How can a small protein grip a site that mixes exposed strand backbone, greasy side chains and charged groups? The target, a DUF192 domain-containing protein from an unclassified Castellaniella, poses this problem: a binder must cover nonpolar surface while finding partners for the polar groups it shields from water. All structures and outcomes here come from computation, so each verdict reflects a prediction and not a measured affinity.

Target sequence: MSAYPKNHRPHARNGLTAAAVLAIGCLACRPAAAQDPLPAIPLQIGSHALTAELADTPDRLREGLMHRTRLAKDAGMLFMLGAANYYCFWMKNTLIPLSIAFIDETRTIVSIQEMQAGSLDLHCTEKPATAALEMNQGWFEKAGIRKGDRVQGIPATPVLQDHN

Starting minibinder, 77 residues: MEIRLKPPRVVIAEPTQDFSPEELEVLDLVRDELERLPADNKPRVLEFRHGGRTYYVFYMKVGDEPFIFGIVTDDLD

Here is the predicted structure of the unmutated complex.
């Protein structure tokens, strides 16, 4: 029997295992989707449940669903817009087709619109809104959700107390 | 001034009262185009390229009068 069987020293090679190097490399090369925990909340509209990422900071409101290549079937994004106003959305840098529901301060849907991926068309609420919910295009229609339906689970926006 | 390098997903459809000097320059450059665009009382976007940048002018024409409610830029070249 030779001193070097066909096993080659690779079986015990290097004492330093590729597994240890790979583990370190995997930790250093975390996928972009896993790098920032996404605050997602459950919402309910009639009998229909969904999970919405919460856009409640200036950076999240600015980015929205830009650059996403997919959304899960019942996943979306809830935009906390603040004061009741006339808001417009567009699909600049937004790669997937979406539907948007504009929501007023009573948590009632005031309009639903379909938005084409990458379009510069403006989609604006016709009545003041305080929030907007984006889902995969057609989601509201397939669910039979319409203007006048209520959205349960929208967080209350804390009123920031003035120092004076 | 490094403004609006990342165009936002949402703007308020309310006429802007104070424009920066750069914004006023863009408005001056697009004045003739804005006058030619349809007056359909709908919020719209005018795309305009100038100086290696792309500008997006949010407007609505009510009658012949354009109301501007935002200007954003896409690129720095």
């Amino acid at each position: 029997m030779s001193a070097y069987p066909k096993n080659h020293r690779p079986h015990a090679r290097n004492g330093l295992t590729a597994a240890a190097v790979l583990a370190i490399g995997c930790l250093a090369c975390r996928p972009a989707a896993a790098q920032d925990p996404l605050p997602a909340i459950p919402l309910q509209i009639g009998s229909h449940a969904l999970t919405a990422e919460l856009a409640d900071t200036p950076d999240r409101l600015r980015e929205g669903l830009m650059h996403r290549t997919r959304l899960a079937k019942d996943a979306g994004m809830l935009f906390m817009l603040g004061a009741a106003n006339y808001y417009c959305f567009w699909m600049k840098n937004t790669l997937i087709p979406l539907s948007i529901a504009f929501i007023d301060e009573t948590r009632t849907i005031v309009s639903i619109q379909e938005m084409q991926a990458g379009s510069l068309d403006l989609h604006c609420t016709e009545k003041p809104a305080t929030a907007a919910l984006e889902m995969n295009q057609g989601w509201f229609e397939k669910a039979g959700i319409r203007k006048g339906d209520r959205v349960q689970g929208i967080p209350a926006t804390p009123v920031l107390q003035d120092h004076n | 001034m490094e403004i609006r390098l990342k165009p936002p997903r949402v703007v308020i459809a309310e006429p802007t009262q104070d424009f920066s000097p750069e914004e006023l320059e863009v408005l001056d450059l697009v004045r003739d185009e804005l006058e030619r665009l349809p007056a359909d009382n709908k919020p719209r976007v005018l795309e305009f390229r100038h100086g290696g940048r792309t500008y997006y002018v949010f407007y609505m024409k009510v009658g012949d009068e354009p109301f501007i409610f935002g200007i954003v830029t896409d690129d720095l070249d």

Each step makes its swaps in the working design, the best binder so far.

Step 1. What follows from R to Y at position 9 and F to M at position 69? The binder's loop residue R9 hydrogen-bonds to the backbone of target R62 and W90, touches M66 and forms a salt bridge with E134. Its strand residue F69 rests on target L122.

Result: The pair is predicted to impair binding. The binder docks differently, with Y9 against target Y86 and C124, while M69 finds no lasting partner. Losing arginine's polar network may contribute to the move.

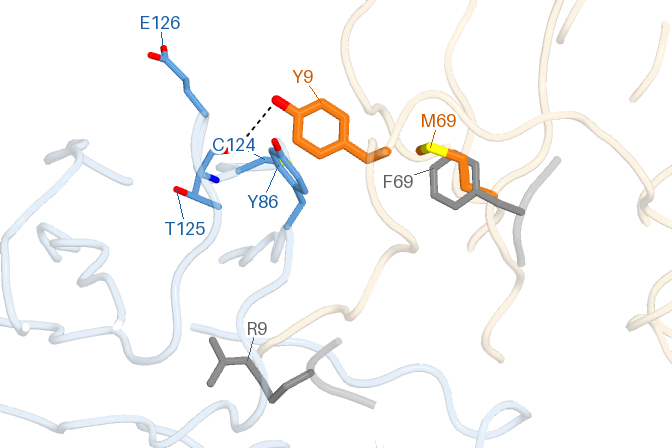
R to Y at position 9 and F to M at position 69 near target Y86 and C124, with the old binder overlaid on the new pose (old side chains gray, new orange, target blue). Each close-up shows one of several predicted models, with close polar atoms joined by dashes; the description keeps to bonds found in a majority of the models.

Step 2. How does the binder fare with R to S at position 9 and V to F at position 11? R9 pairs with target E134, and V11, in the binder's first strand, shares a backbone hydrogen bond with target C88.

Result: Predicted affinity decreases. S9 keeps the backbone bonds but lacks the contacts with target M66 and E134. That loss may outweigh new packing by F11 on target C88 and L122, and by binder V10 on target L61.

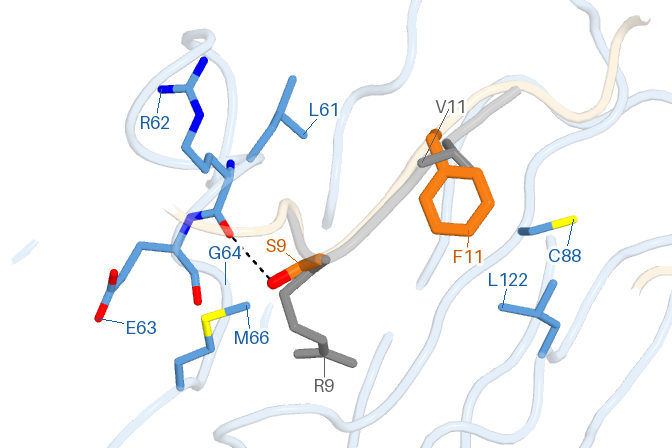
R to S at position 9 and V to F at position 11, with target R62, M66, C88 and L122.

Step 3. What about P to A at position 8 and R to I at position 44? Loop residue P8 leans on target R62 and bonds to W90 through its backbone. R44, in the binder's second strand, only grazes target L122.

Result: The modelled interaction gets much weaker. Both new residues keep those contacts, although the binder shifts and its P7 leaves target W90. The contacts do not explain so large a drop.

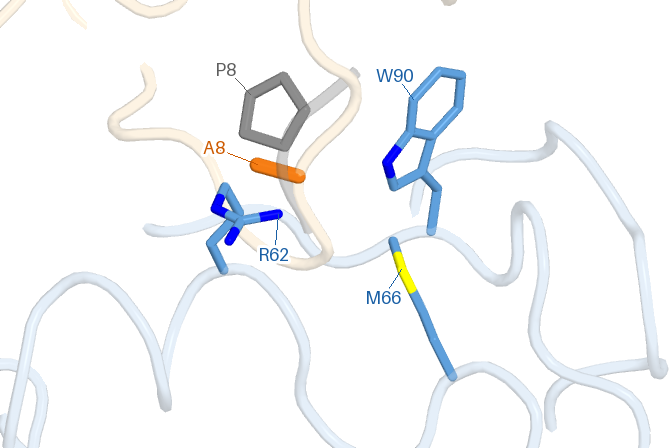
P to A at position 8, overlaid near target R62, M66 and W90.

Step 4. What comes of P to R at position 7 and I to V at position 12? Loop residue P7 lies against target W90, and strand residue I12 against target Y87.

Result: These swaps are expected to reduce affinity. V12 still meets target Y87, but R7 merely brushes target R62, and binder R9 loses its backbone-to-backbone bond with target W90. The loop probably sits less well.

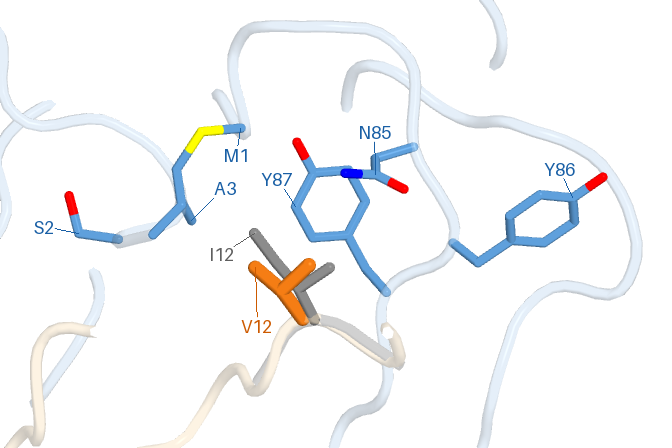
I to V at position 12, beside target N85, Y86 and Y87.

Step 5. How does the complex respond to V to Y at position 11 and Y to E at position 56? V11 pairs with the backbone of target C88, while Y56, in the binder's third strand, covers target W90, K92 and L120.

Result: The swaps are predicted to destabilize the complex severely, and no reliable docking arrangement emerges. Glutamate is plausibly a poor substitute for an aromatic ring on this largely nonpolar patch, though either swap could be responsible.

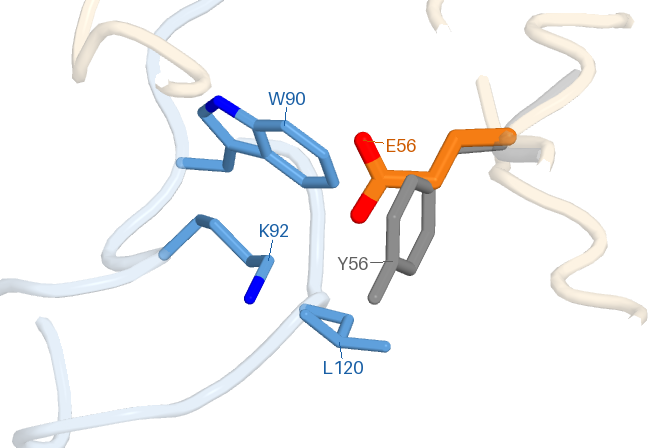
Y to E at position 56, placed on the earlier pose beside target W90, K92 and L120.

Step 6. What do P to S at position 8 and F to L at position 58 do? P8 contacts target R62 and W90, and third-strand F58 spans target W90 and L122.

Result: The modelled interaction gets weaker. S8 preserves proline's contacts, but L58 reaches only target L122, and binder P7 also parts from target W90. Leucine may be too small to cover the tryptophan as phenylalanine does.

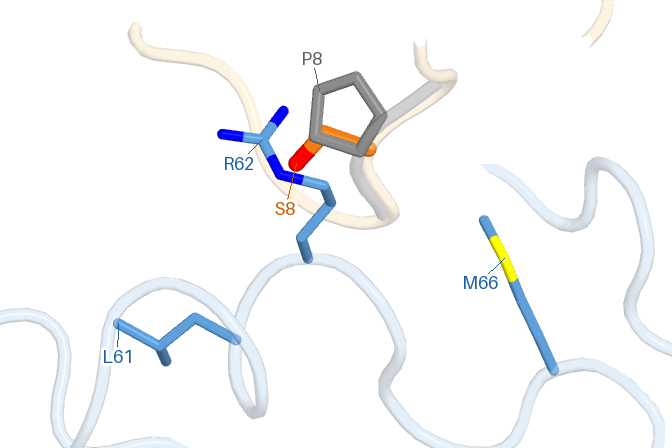
P to S at position 8, with target L61, R62 and M66.

Step 7. What happens with R to E at position 9 and Y to L at position 56? R9 supplies the salt bridge to target E134, and Y56 lies across target W90, K92 and L120.

Result: Predicted affinity decreases sharply, and the binder cannot be placed with confidence. Repulsion between E9 and target E134 is a reasonable suspect, as is the missing ring at position 56.

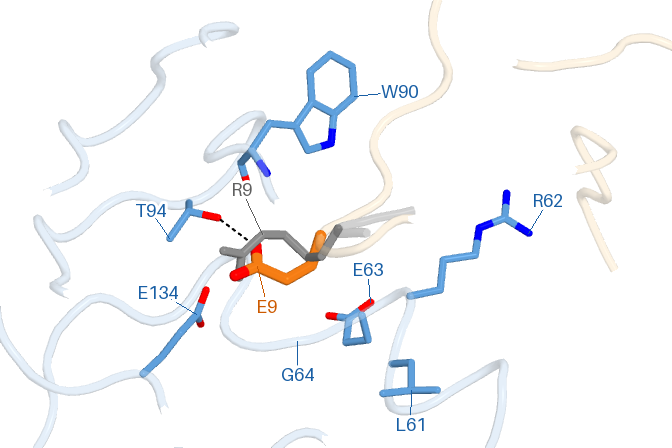
R to E at position 9, with target R62, W90 and E134.

Step 8. Where do P to Y at position 8 and V to W at position 11 lead? P8 touches target R62 and W90, and V11 bonds to target C88.

Result: Together they are predicted to impair binding. The same contacts persist in a shifted pose, and neither ring gains a steady partner. The added bulk may displace the binder without offering anything in return.

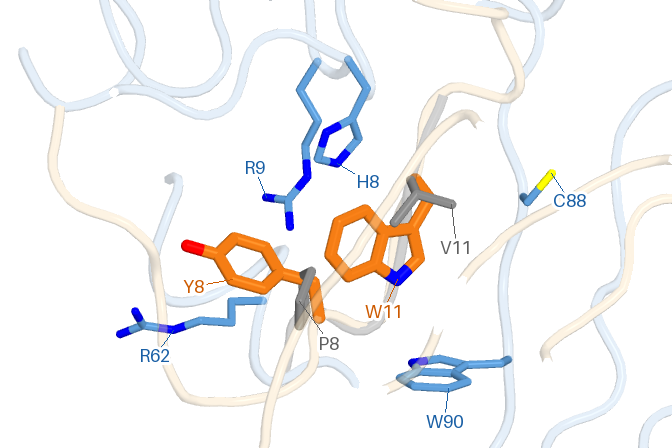
P to Y at position 8 and V to W at position 11, overlaid near target R62, C88 and W90.

Step 9. What is the effect of P to Q at position 8 and D to W at position 74? P8 sits against target R62, and loop residue D74 forms a salt bridge with target K92.

Result: The change is expected to reduce affinity. Q8 keeps proline's contacts, and W74 settles on target W90 and K92, while the binder shifts and its P7 loses target W90. The new packing may not repay the lost charge pair.

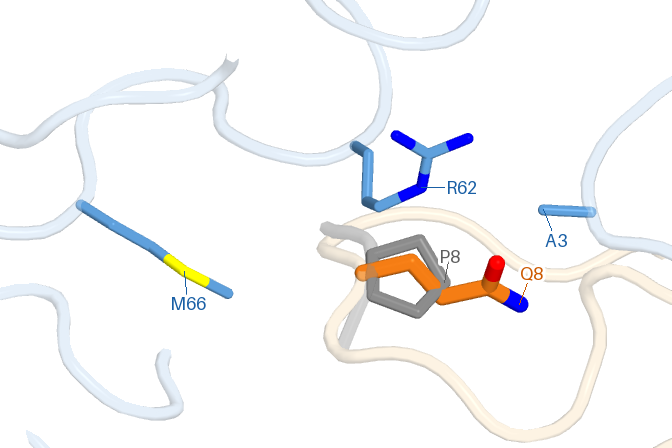
P to Q at position 8, overlaid near target R62 and M66.

Step 10. What follows from A to L at position 13 and V to T at position 45? A13, just past the first strand, touches target Y86 and pairs with its backbone. Second-strand V45 contacts target W90 and L122.

Result: The pair is predicted to improve binding, and both swaps enter the working design. L13 keeps alanine's contacts and reaches target C88, which binder P43 releases. T45 touches target W90 and L120 and hydrogen-bonds to the L120 backbone. Threonine adds a hydroxyl to a valine-like shape and leucine adds nonpolar reach, so either or both may help.

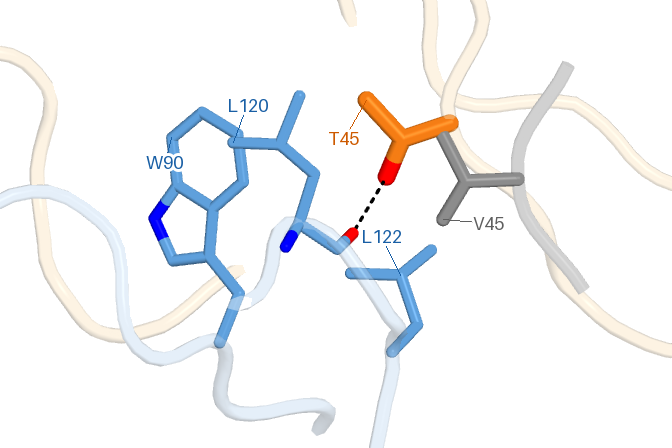
V to T at position 45, with target W90, L120 and L122.

Step 11. How do L to F at position 5 and L to H at position 13 fare? Loop residue L5 has no lasting target contact, whereas L13 lies on target Y86 and C88.

Result: Predicted affinity decreases. F5 also lacks a partner, and H13 keeps leucine's contacts, so the cause is unclear. Perhaps the more polar histidine suits this patch less well.

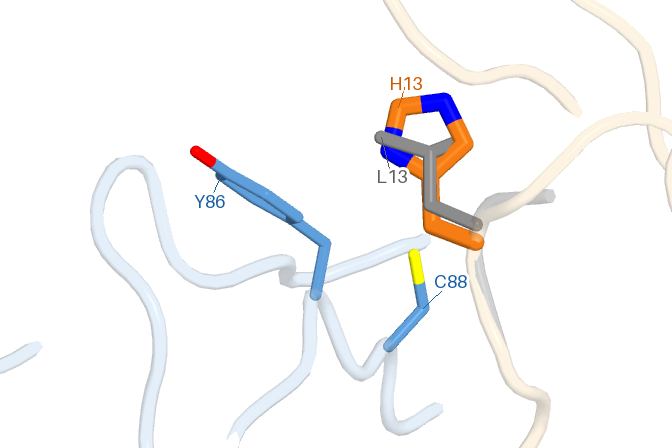
L to H at position 13, beside target Y86 and C88.

Step 12. What about P to Y at position 43 and F to L at position 58? Loop residue P43 nestles against target L122 and C124, and F58 against target W90 and L122.

Result: The modelled interaction gets far weaker, leaving no trustworthy pose. The binder still docks with L58 in step 6, which suggests that tyrosine fits poorly at position 43, although the two variants also differ elsewhere.

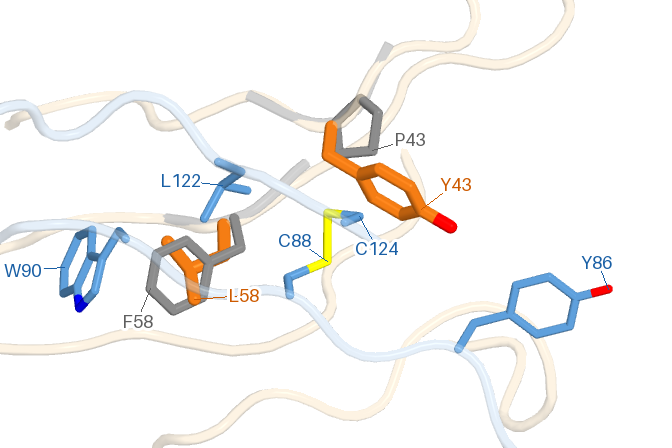
P to Y at position 43 and F to L at position 58, with target W90, L122 and C124.

Step 13. What comes of R to K at position 9 and L to D at position 13? R9 engages target R62, M66, W90 and E134, while L13 covers target Y86 and C88.

Result: This combination is predicted to destabilize the complex greatly. The binder adopts another pose, in which neither new residue holds a steady contact. Lysine keeps the charge but lacks arginine's spread of hydrogen-bond donors, and aspartate is costly to bury, so both could contribute.

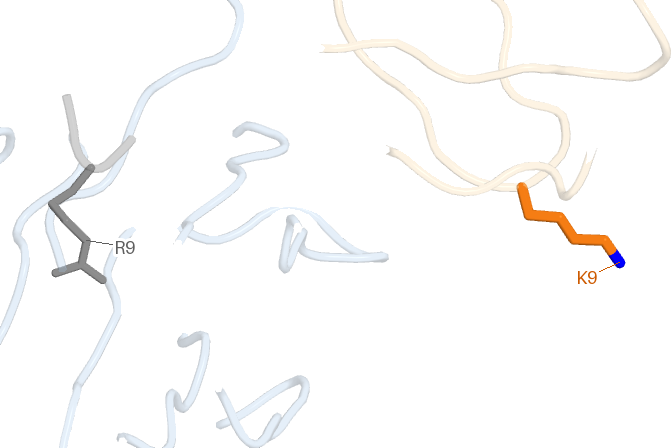
R to K at position 9, with the old binder overlaid on the new pose.

Step 14. What happens with P to K at position 8 and I to R at position 12? P8 contacts target R62 and W90, and I12 rests on target Y87.

Result: The swaps are expected to enhance affinity, and both join the working design. K8 retains proline's contacts, and R12 reaches target N85 as well as Y87. Binder P43 regains target C88, while binder P7 leaves target W90, so that contact appears dispensable. Arginine's longer reach may explain the gain, but neither swap is tested alone.

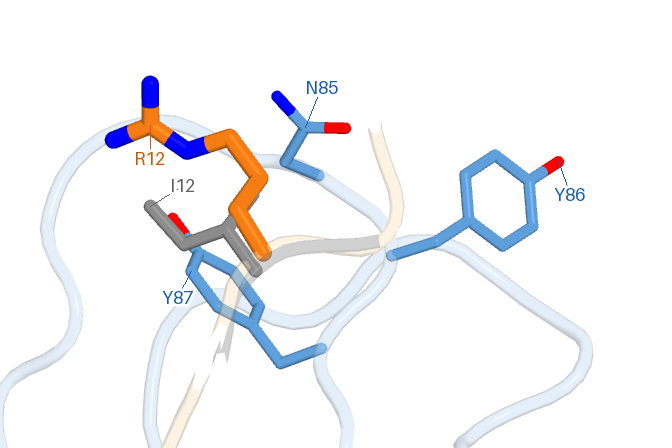
I to R at position 12, overlaid near target N85, Y86 and Y87.

Step 15. What do L to A at position 29 and D to E at position 74 do? Helix residue L29 has no steady target partner, and D74 pairs with target K92.

Result: Predicted affinity is essentially unchanged, and the working design stays as it is. A29 remains off the interface, while E74 keeps the salt bridge and also lies against target K92. Either acid seems to serve.

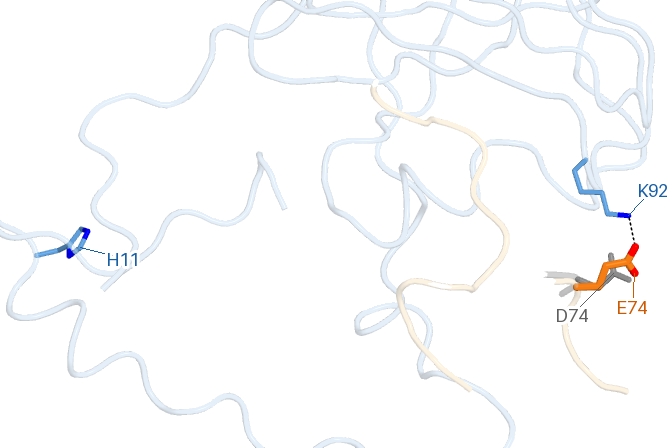
D to E at position 74, with target H11 and K92.

The best design overall carries P to K at position 8, I to R at position 12, A to L at position 13 and V to T at position 45. Its modelled interaction is much stronger than that of the starting binder, and its interface is predicted with confidence.

Final sequence: MEIRLKPKRVVRLEPTQDFSPEELEVLDLVRDELERLPADNKPRTLEFRHGGRTYYVFYMKVGDEPFIFGIVTDDLD

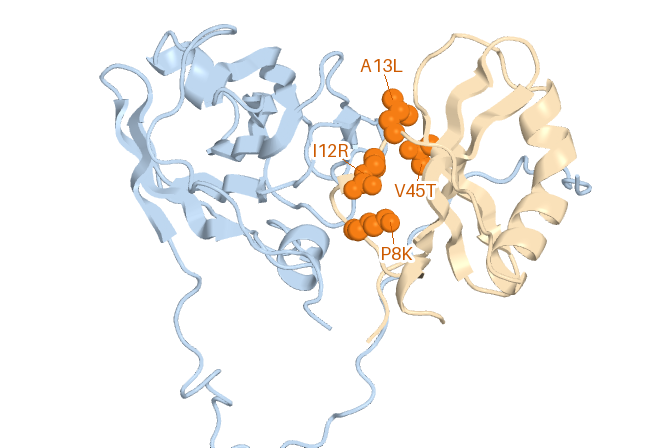
The final complex, with the target pale blue, the binder pale orange and the changed side chains as orange spheres.

The predictions favor a binder whose residues 8 to 13 run along the target, making backbone hydrogen bonds to its R62, W90, C88 and Y86. They favor arginine at position 9 to meet target E134, compact valines at 10 and 11, a long side chain at 12 over target N85 and Y87, and leucine at 13. Lysine is accepted at 8, at least alongside arginine at 12.

Around target W90, L120 and L122, the preferred binder offers aromatic rings at 56 and 58, threonine at 45 and proline at 43, supported by its F69 and V72, with an acid at 74 facing target K92. Because the swaps come in pairs, blame for any one is tentative. Even so, the predictions argue against replacing binder R9, removing the rings at 56 or 58, placing bulky aromatics at 11, 43 or 74, and making position 13 polar or charged.